The target was a DUF3168 domain-containing protein from Rhodospirillales.

Target sequence: MILLSPVIERLRGIKNAAGGKLAHLVEGSIAYAAATKAGAALGDGPNFYVLPLGDLPEPAKAEGGPQVVMSQFQVQVFQRLHGSVQGFTKEAELVDLENRILGSLLGWRPETWLGPLSLARAGLSDFKDQELWWGMAFQTRYLLQPKS

Starting minibinder sequence: SAYKKMLEEYKKYFEQSLKNIKDALKEVDKFLEEHGDDDNAKALKKFLEQMGKRVKEMLKETEKKLKEQ

The two are predicted to dock like this:
């Protein structure tokens, strides 16, 4: 499993159109588990949660040769949508938010031995009571070397 | 195979996501009918439509890959 702290730090560095931080917070699996419990206080977001999805090794092509391992993680996003409450329109930026995450991560190598990130999946997880959960999964590859 | 199982899980994820998007779009359209133009509702609608298109494309690719298994 690849380290996800470089991903978290990169996401924390993304700026919105106004030059402020894109995300209200960026956290990992422990914070996500707390955020999904009943009664969790989530605030308005956007909150990004970086979640490991596991590794999928491919068989070695040659005896004693390296294996390619595909590694995946999810960027899960929470946003609270406001109608007329507060009187503030967050910028009409759900598409902009998605595009800025993609622009930051697509083609980036979190480590020199990793392949560039590509998008593996995207989707809407939940929309209830003006709370929007959606996410994107990214994948990379590395070589697992046998000892000779 | 683990790869085939991953593709089947992705297919289920995409199918559920499209259902969620369809349901969300119904709610947004109803809101717009009842309250008129609202910039936040329009932005949400645009986002949901663009995500739906992306998810449909990914589902199609996943189904193609499953046939190749």
């Amino acid at each position: 499993m690849i380290l996800l702290s470089p991903v978290i730090e990169r996401l924390r560095g993304i700026k919105n159109a106004a030059g402020g931080k894109l995300a209200h917070l960026v956290e990992g699996s422990i914070a996500y588990a707390a955020a999904t419990k009943a009664g969790a206080a989530l605030g308005d977001g956007p909150n990004f949660y970086v979640l490991p999805l596991g590794d999928l090794p491919e068989p070695a092509k040659a005896e004693g040769g390296p294996q390619v391992v595909m590694s995946q993680f999810q960027v899960q996003v929470f946003q609270r949508l406001h109608g007329s409450v507060q009187g503030f329109t967050k910028e009409a930026e759900l598409v902009d938010l998605e595009n800025r995450i993609l622009g930051s991560l697509l083609g980036w190598r979190p480590e020199t031995w990793l392949g560039p990130l590509s998008l593996a999946r995207a989707g809407l997880s939940d929309f209830k009571d003006q709370e929007l959960w959606w996410g994107m999964a990214f994948q990379t590859r590395y070589l697992l070397q046998p000892k000779s | 195979s683990a790869y085939k199982k991953m593709l089947e899980e992705y297919k289920k994820y995409f199918e559920q996501s499209l259902k969620n998007i369809k349901d969300a779009l119904k709610e947004v359209d109803k809101f717009l009918e009842e309250h008129g133009d609202d910039d936040n509702a329009k932005a949400l609608k645009k986002f949901l439509e663009q995500m739906g298109k992306r998810v449909k494309e990914m589902l199609k690719e996943t189904e193609k890959k499953l046939k190749e298994q």

All structures and effects on binding were computed, and none was measured experimentally.

## Mutant 1

A2→G and M6→F altered the binder's first helix, where A2 grazed target L56 and M6 lay against target M70. Relative to the starting design, the pair weakened the predicted interaction, and it was discarded. F6 reached target L56, M70 and Q72, but binder Y3 and S17 lost contacts. Glycine may have loosened the helix, though the changes were not separated here.

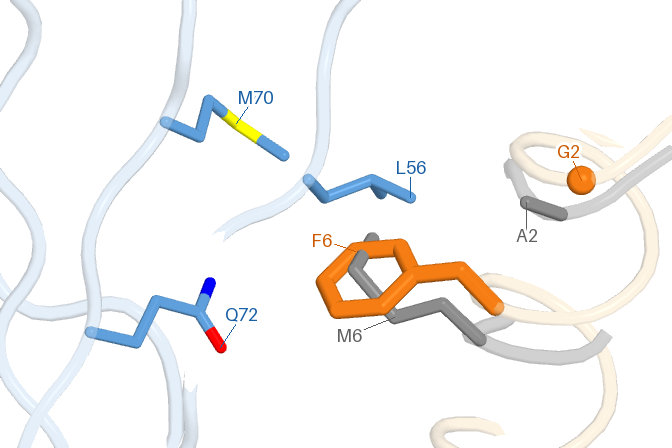
M6→F and A2→G near target L56, M70 and Q72, with old side chains gray, new ones orange and target residues blue. The close-ups each come from a single predicted structure, whose polar contacts are dashed; only those that persist from model to model count as bonds in the text.

## Mutant 2

F14→D in the first helix and M58→W in the second replaced residues that both touched target R121, with M58 also meeting L119. The mutant was predicted to bind better and became the working design. D14 formed a salt bridge with R121, W58 covered R121 and A122, and binder Y10 and Y13 gained hydrogen bonds to target Q139 and Q74, respectively. A carboxylate and a broad ring both suit arginine, so either could have contributed.

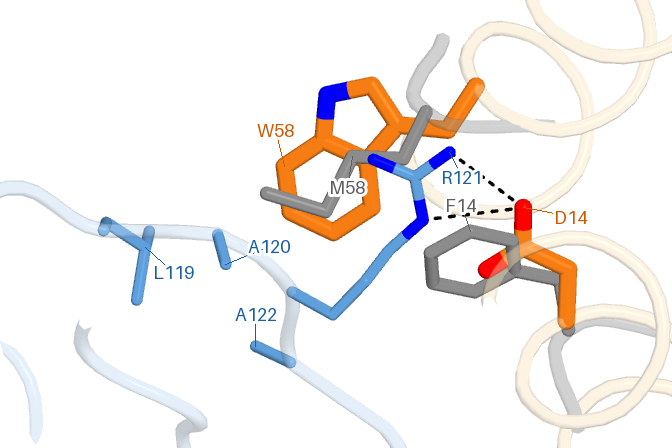
M58→W and F14→D beside target L119, A120, R121 and A122.

## Mutant 3

D14→Y replaced the binder aspartate paired with target R121. The change hurt predicted binding severely and was rejected. The mutant could not be placed reliably on the target. Losing the charge pair was a likely cause, perhaps compounded by crowding, although phenylalanine had fitted here before W58 was introduced.

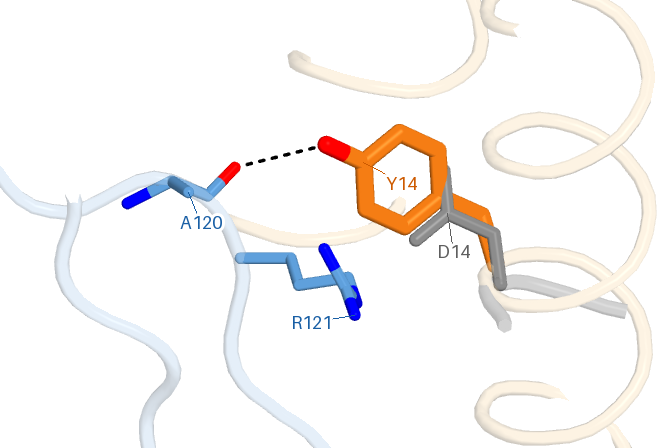
D14→Y beside target A120 and R121.

## Mutant 4

D39→N and L48→D altered the second helix, where D39 had no lasting partner and L48 rested against target L124. With both introduced, predicted affinity fell sharply, and neither was kept. No dependable binding arrangement emerged. Burying a charge against leucine was a plausible cost, but L48→D was not tested alone.

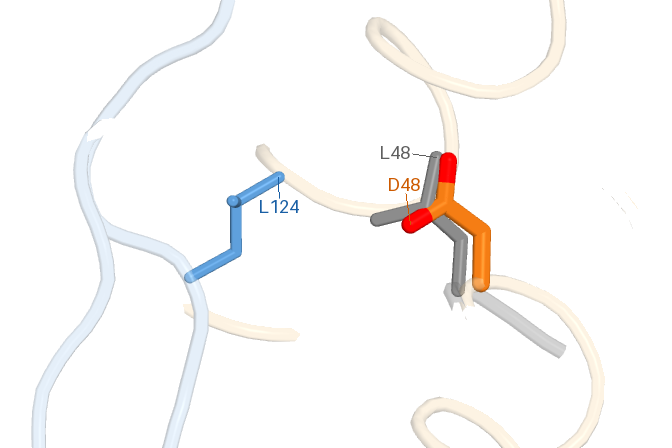
L48→D near target L124, with the mutant laid onto the earlier design's pose.

## Mutant 5

M51→H replaced a second-helix residue nestled against target G123, L124 and W134. Introducing it greatly lowered predicted affinity, so M51 stayed. H51 touched target A122, G123 and W134 but missed L124, as did binder L48. A rigid, polar ring probably filled this hydrophobic site less well than flexible methionine.

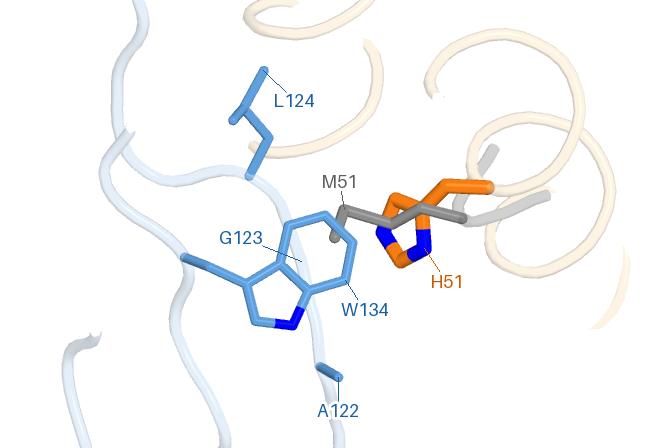
M51→H among target A122, G123, L124 and W134.

## Mutant 6

E27→Q altered a first-helix residue touching target F127, and F47→W a second-helix residue touching target L94 and W134. Relative to the working design, the pair strengthened the predicted interaction, and both were carried forward. Q27 added a hydrogen bond to the F127 backbone. W47 extended to target V95 and L132 and hydrogen-bonded to E98. Indole plausibly suited this hydrophobic patch with its acidic rim, but the gain could not be assigned to either change.

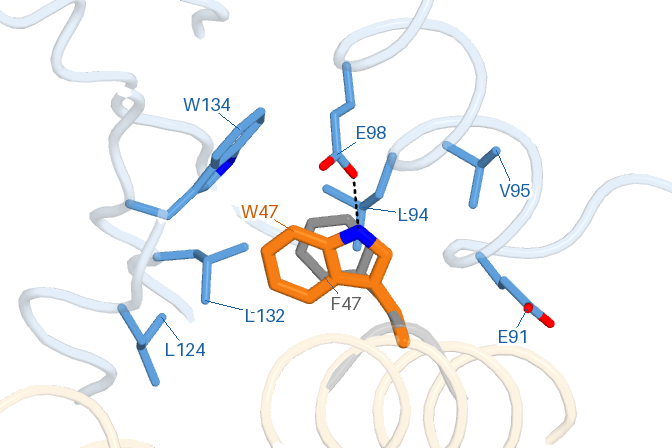
F47→W among target E91, L94, V95, E98, L124, L132 and W134.

## Mutant 7

D14→E lengthened the binder's partner for target R121, while A43→L enlarged a second-helix residue lying against target E91. The mutant was predicted to bind worse and was set aside. Neither new residue held a consistent contact, and binder T62 lost its hydrogen bond to R121. Glutamate kept the charge but may have been too long to preserve the arrangement around the arginine, and leucine may also have fitted poorly.

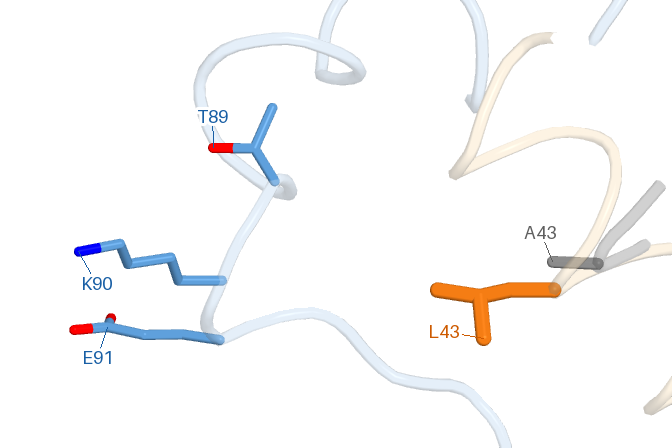
A43→L near target T89, K90 and E91.

## Mutant 8

L44→R replaced a second-helix leucine in contact with target L81 and F127. It hurt predicted binding badly and was not retained. R44 formed a salt bridge with target E91 and touched L81 and F88, but left F127. Binder Q27 also lost F127, and binder M51 lost target W134. The new charge pair apparently could not repay the disturbed packing.

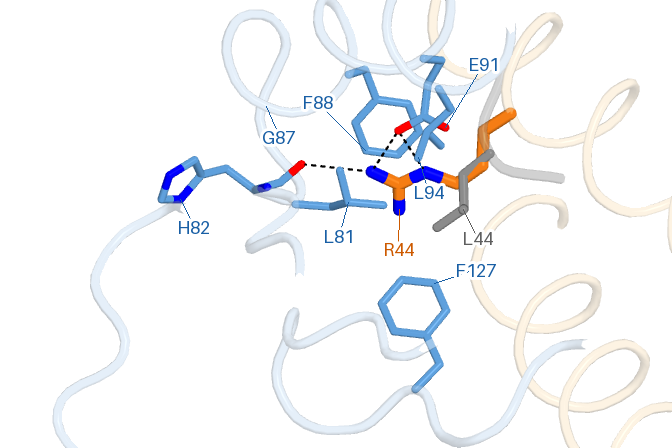
L44→R among target L81, H82, G87, F88, E91, L94 and F127.

## Mutant 9

K46→E reversed the charge of a second-helix residue with no persistent target contact. Predicted affinity held roughly steady, and the working design kept K46. E46 found no partner either, which probably explained the tolerance.

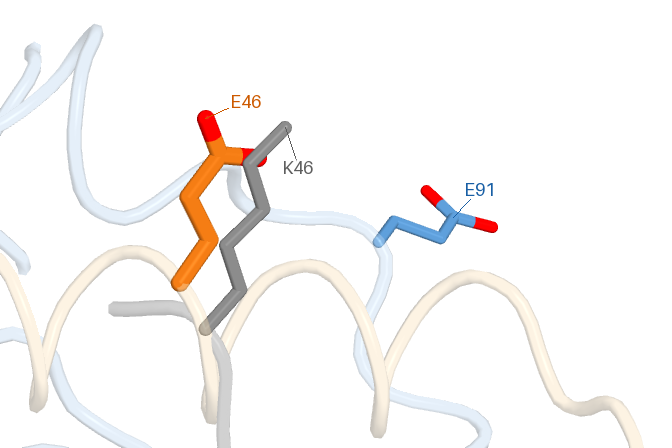
K46→E near target E91.

## Mutant 10

Y13→F removed the hydroxyl from a first-helix ring lying over target R121 and G123. Introducing it left predicted affinity about the same, and Y13 was retained. F13 kept those contacts and added target A122, suggesting that the ring mattered more than its hydroxyl.

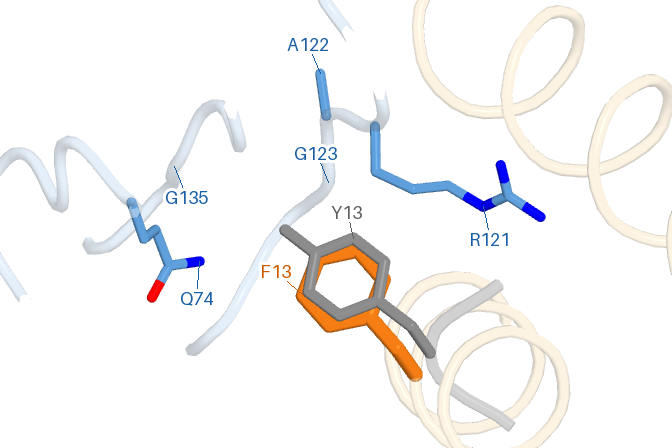
Y13→F near target Q74, R121, A122, G123 and G135.

## Mutant 11

A24→P altered a first-helix residue against target F127, and N40→F a second-helix residue that only brushed target F88 and T89. Together they made the predicted interaction much weaker than that of the working design and were dropped. P24 still met F127 and F40 reached target L81, but binder Q27 lost F127 and binder M51 lost target W134. Proline may have distorted the helix, though the bulk of F40 could also have been responsible.

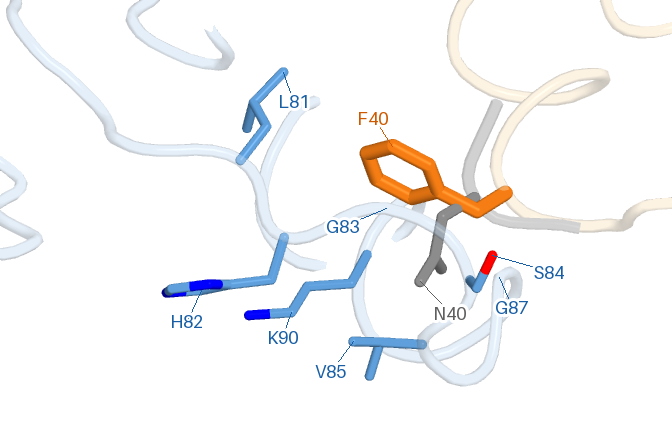
N40→F beside target L81, H82, G83, S84, V85, G87 and K90.

## Mutant 12

M6→F was tested alone, with binder M6 now touching target L56 and M70. The mutant was predicted to bind about equally well, and M6 stayed. F6 added target Q72 without evident benefit. This pointed to A2→G as the liability in mutant 1, although the surrounding design had since changed.

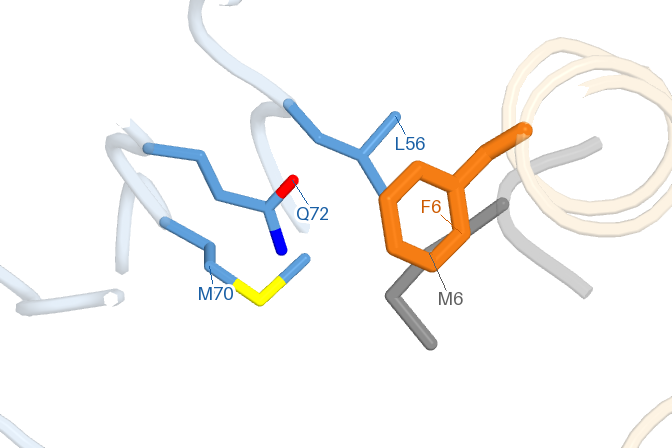
M6→F beside target L56, M70 and Q72.

## Mutant 13

Y13→F was combined with the reversion W58→M. Binder Y13 had touched target R121 and G123, while W58 spanned L119, R121 and A122. The pair hurt predicted binding and was discarded. F13 made the same contacts as in mutant 10, whereas M58 reached only R121. Because Y13→F alone had been neutral, the loss probably came from giving up the broad tryptophan surface.

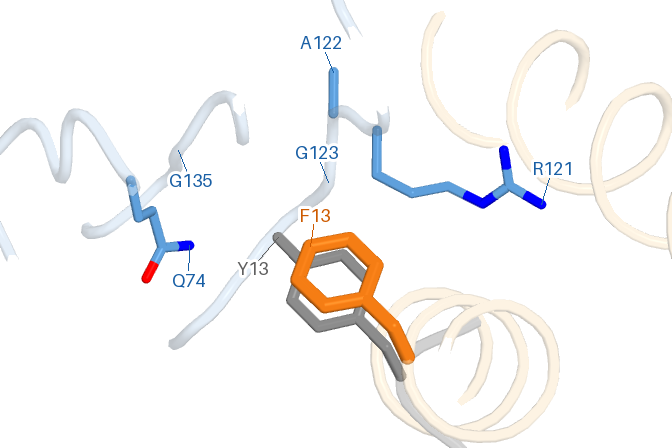
Y13→F with target Q74, R121, A122, G123 and G135.

## Mutant 14

D14→S and A43→L replaced the binder residues that met target R121 and E91, respectively. With these introduced, predicted affinity fell steeply, and the working design was unchanged. L43 touched E91, but S14 had no stable contact and binder T62 again lost its hydrogen bond to R121. The drop exceeded that of mutant 7, which shared L43, suggesting that a negative charge at position 14 had value even without a salt bridge.

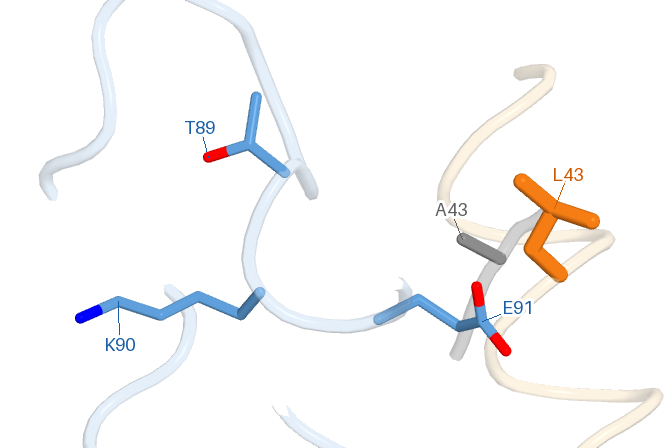
A43→L beside target T89, K90 and E91.

## Mutant 15

N20→Y and T62→Q altered two hydrogen-bonding binder residues: N20 in the first helix engaged the backbone of target L124 and S125, and T62 in the second engaged R121. Introducing both lowered predicted affinity substantially, so neither was adopted. Y20 lay along target L124, S125 and D126, and Q62 still touched R121, but those hydrogen bonds were gone. Simple contact probably could not replace them, though each change's share was unresolved.

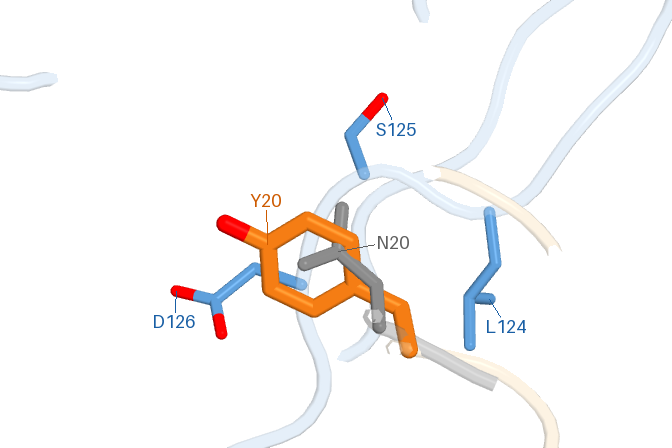
N20→Y along target L124, S125 and D126.

## Mutant 16

S17→M and N20→F replaced first-helix residues that hydrogen-bonded to the target backbone, S17 at L124 and N20 at L124 and S125. Relative to the working design, the predicted interaction was far weaker, and the pair was rejected. Modelling gave no trustworthy placement. Large nonpolar side chains probably crowded the strand and left its backbone groups without partners.

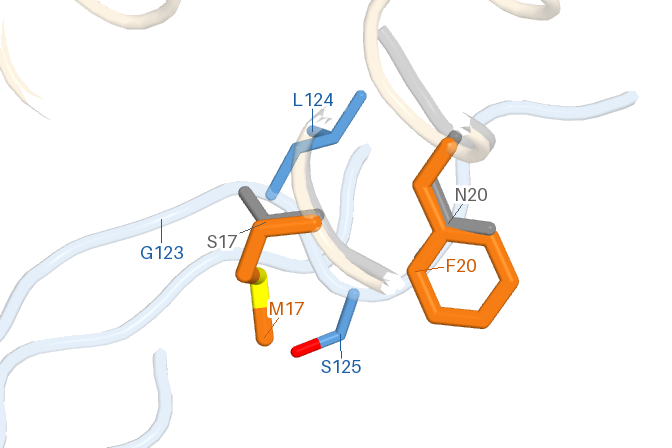
N20→F and S17→M beside target G123, L124 and S125.

## Mutant 17

Y10→H replaced a first-helix tyrosine that hydrogen-bonded to target Q72 and Q139 and leaned against R121. The mutant was expected to bind about as well as the working design, and Y10 was kept. H10 preserved the Q72 bond and the R121 contact, so the bond to Q139 appeared dispensable.

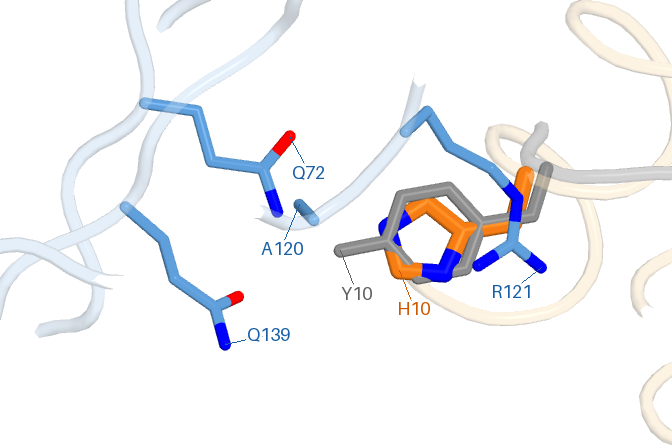
Y10→H among target Q72, A120, R121 and Q139.

## Mutant 18

V55→N replaced a second-helix valine that made only glancing contact with target A122 and G123. It helped predicted binding and was adopted. N55 hydrogen-bonded to the A122 backbone, and binder Y10, Y13 and S17 gained contacts with target A120, A137 and G123, respectively. Binder M6 lost target L56, and W47 lost its bond to target E98. The short amide probably satisfied an exposed backbone group, which valine could not do.

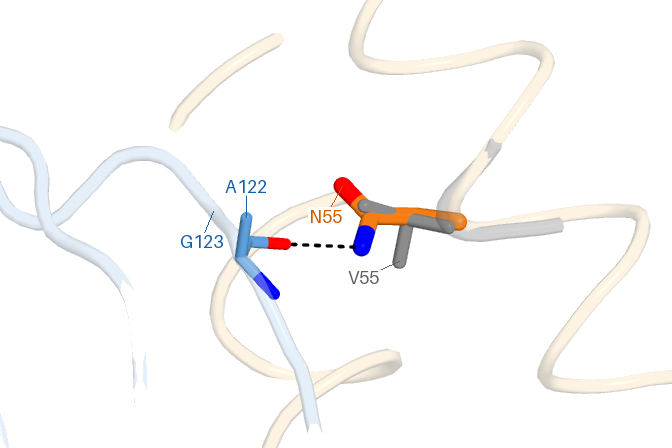
V55→N beside target A122 and G123.

## Final design and target preferences

Mutant 18 was the best design overall and was predicted to bind far better than the start, with a confidently modelled interface. It carried F14→D, E27→Q, F47→W, V55→N and M58→W.

Final sequence: SAYKKMLEEYKKYDEQSLKNIKDALKQVDKFLEEHGDDDNAKALKKWLEQMGKRNKEWLKETEKKLKEQ

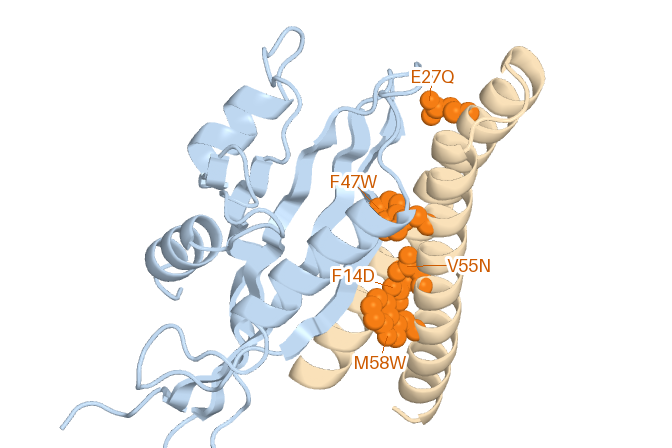
The final complex, with the target pale blue, the binder pale orange and side chains that differ from the start as orange spheres.

The predictions favored a binder that followed the target strand from R121 to F127, offering its backbone small polar side chains: S17, N20 and N55, with Q27 at the far end. Around target R121, they favored a short acid at binder position 14, tryptophan at 58, rings at 10 and 13, and a hydrogen bond from T62. The patch formed by target L81, L94, L124, F127, L132 and W134 was best served by hydrophobic binder residues L44, W47, L48 and M51. Several of these preferences rested on paired changes and were correspondingly less certain.

The substitutions tried singly at binder positions 6, 10, 13 and 46 made little predicted difference. The predictions argued against charged or polar replacements at 44 and 51, and against giving up D14. More tentatively, they disfavored a charge at 48, bulky residues at 17 and 20, and glycine or proline in the first helix.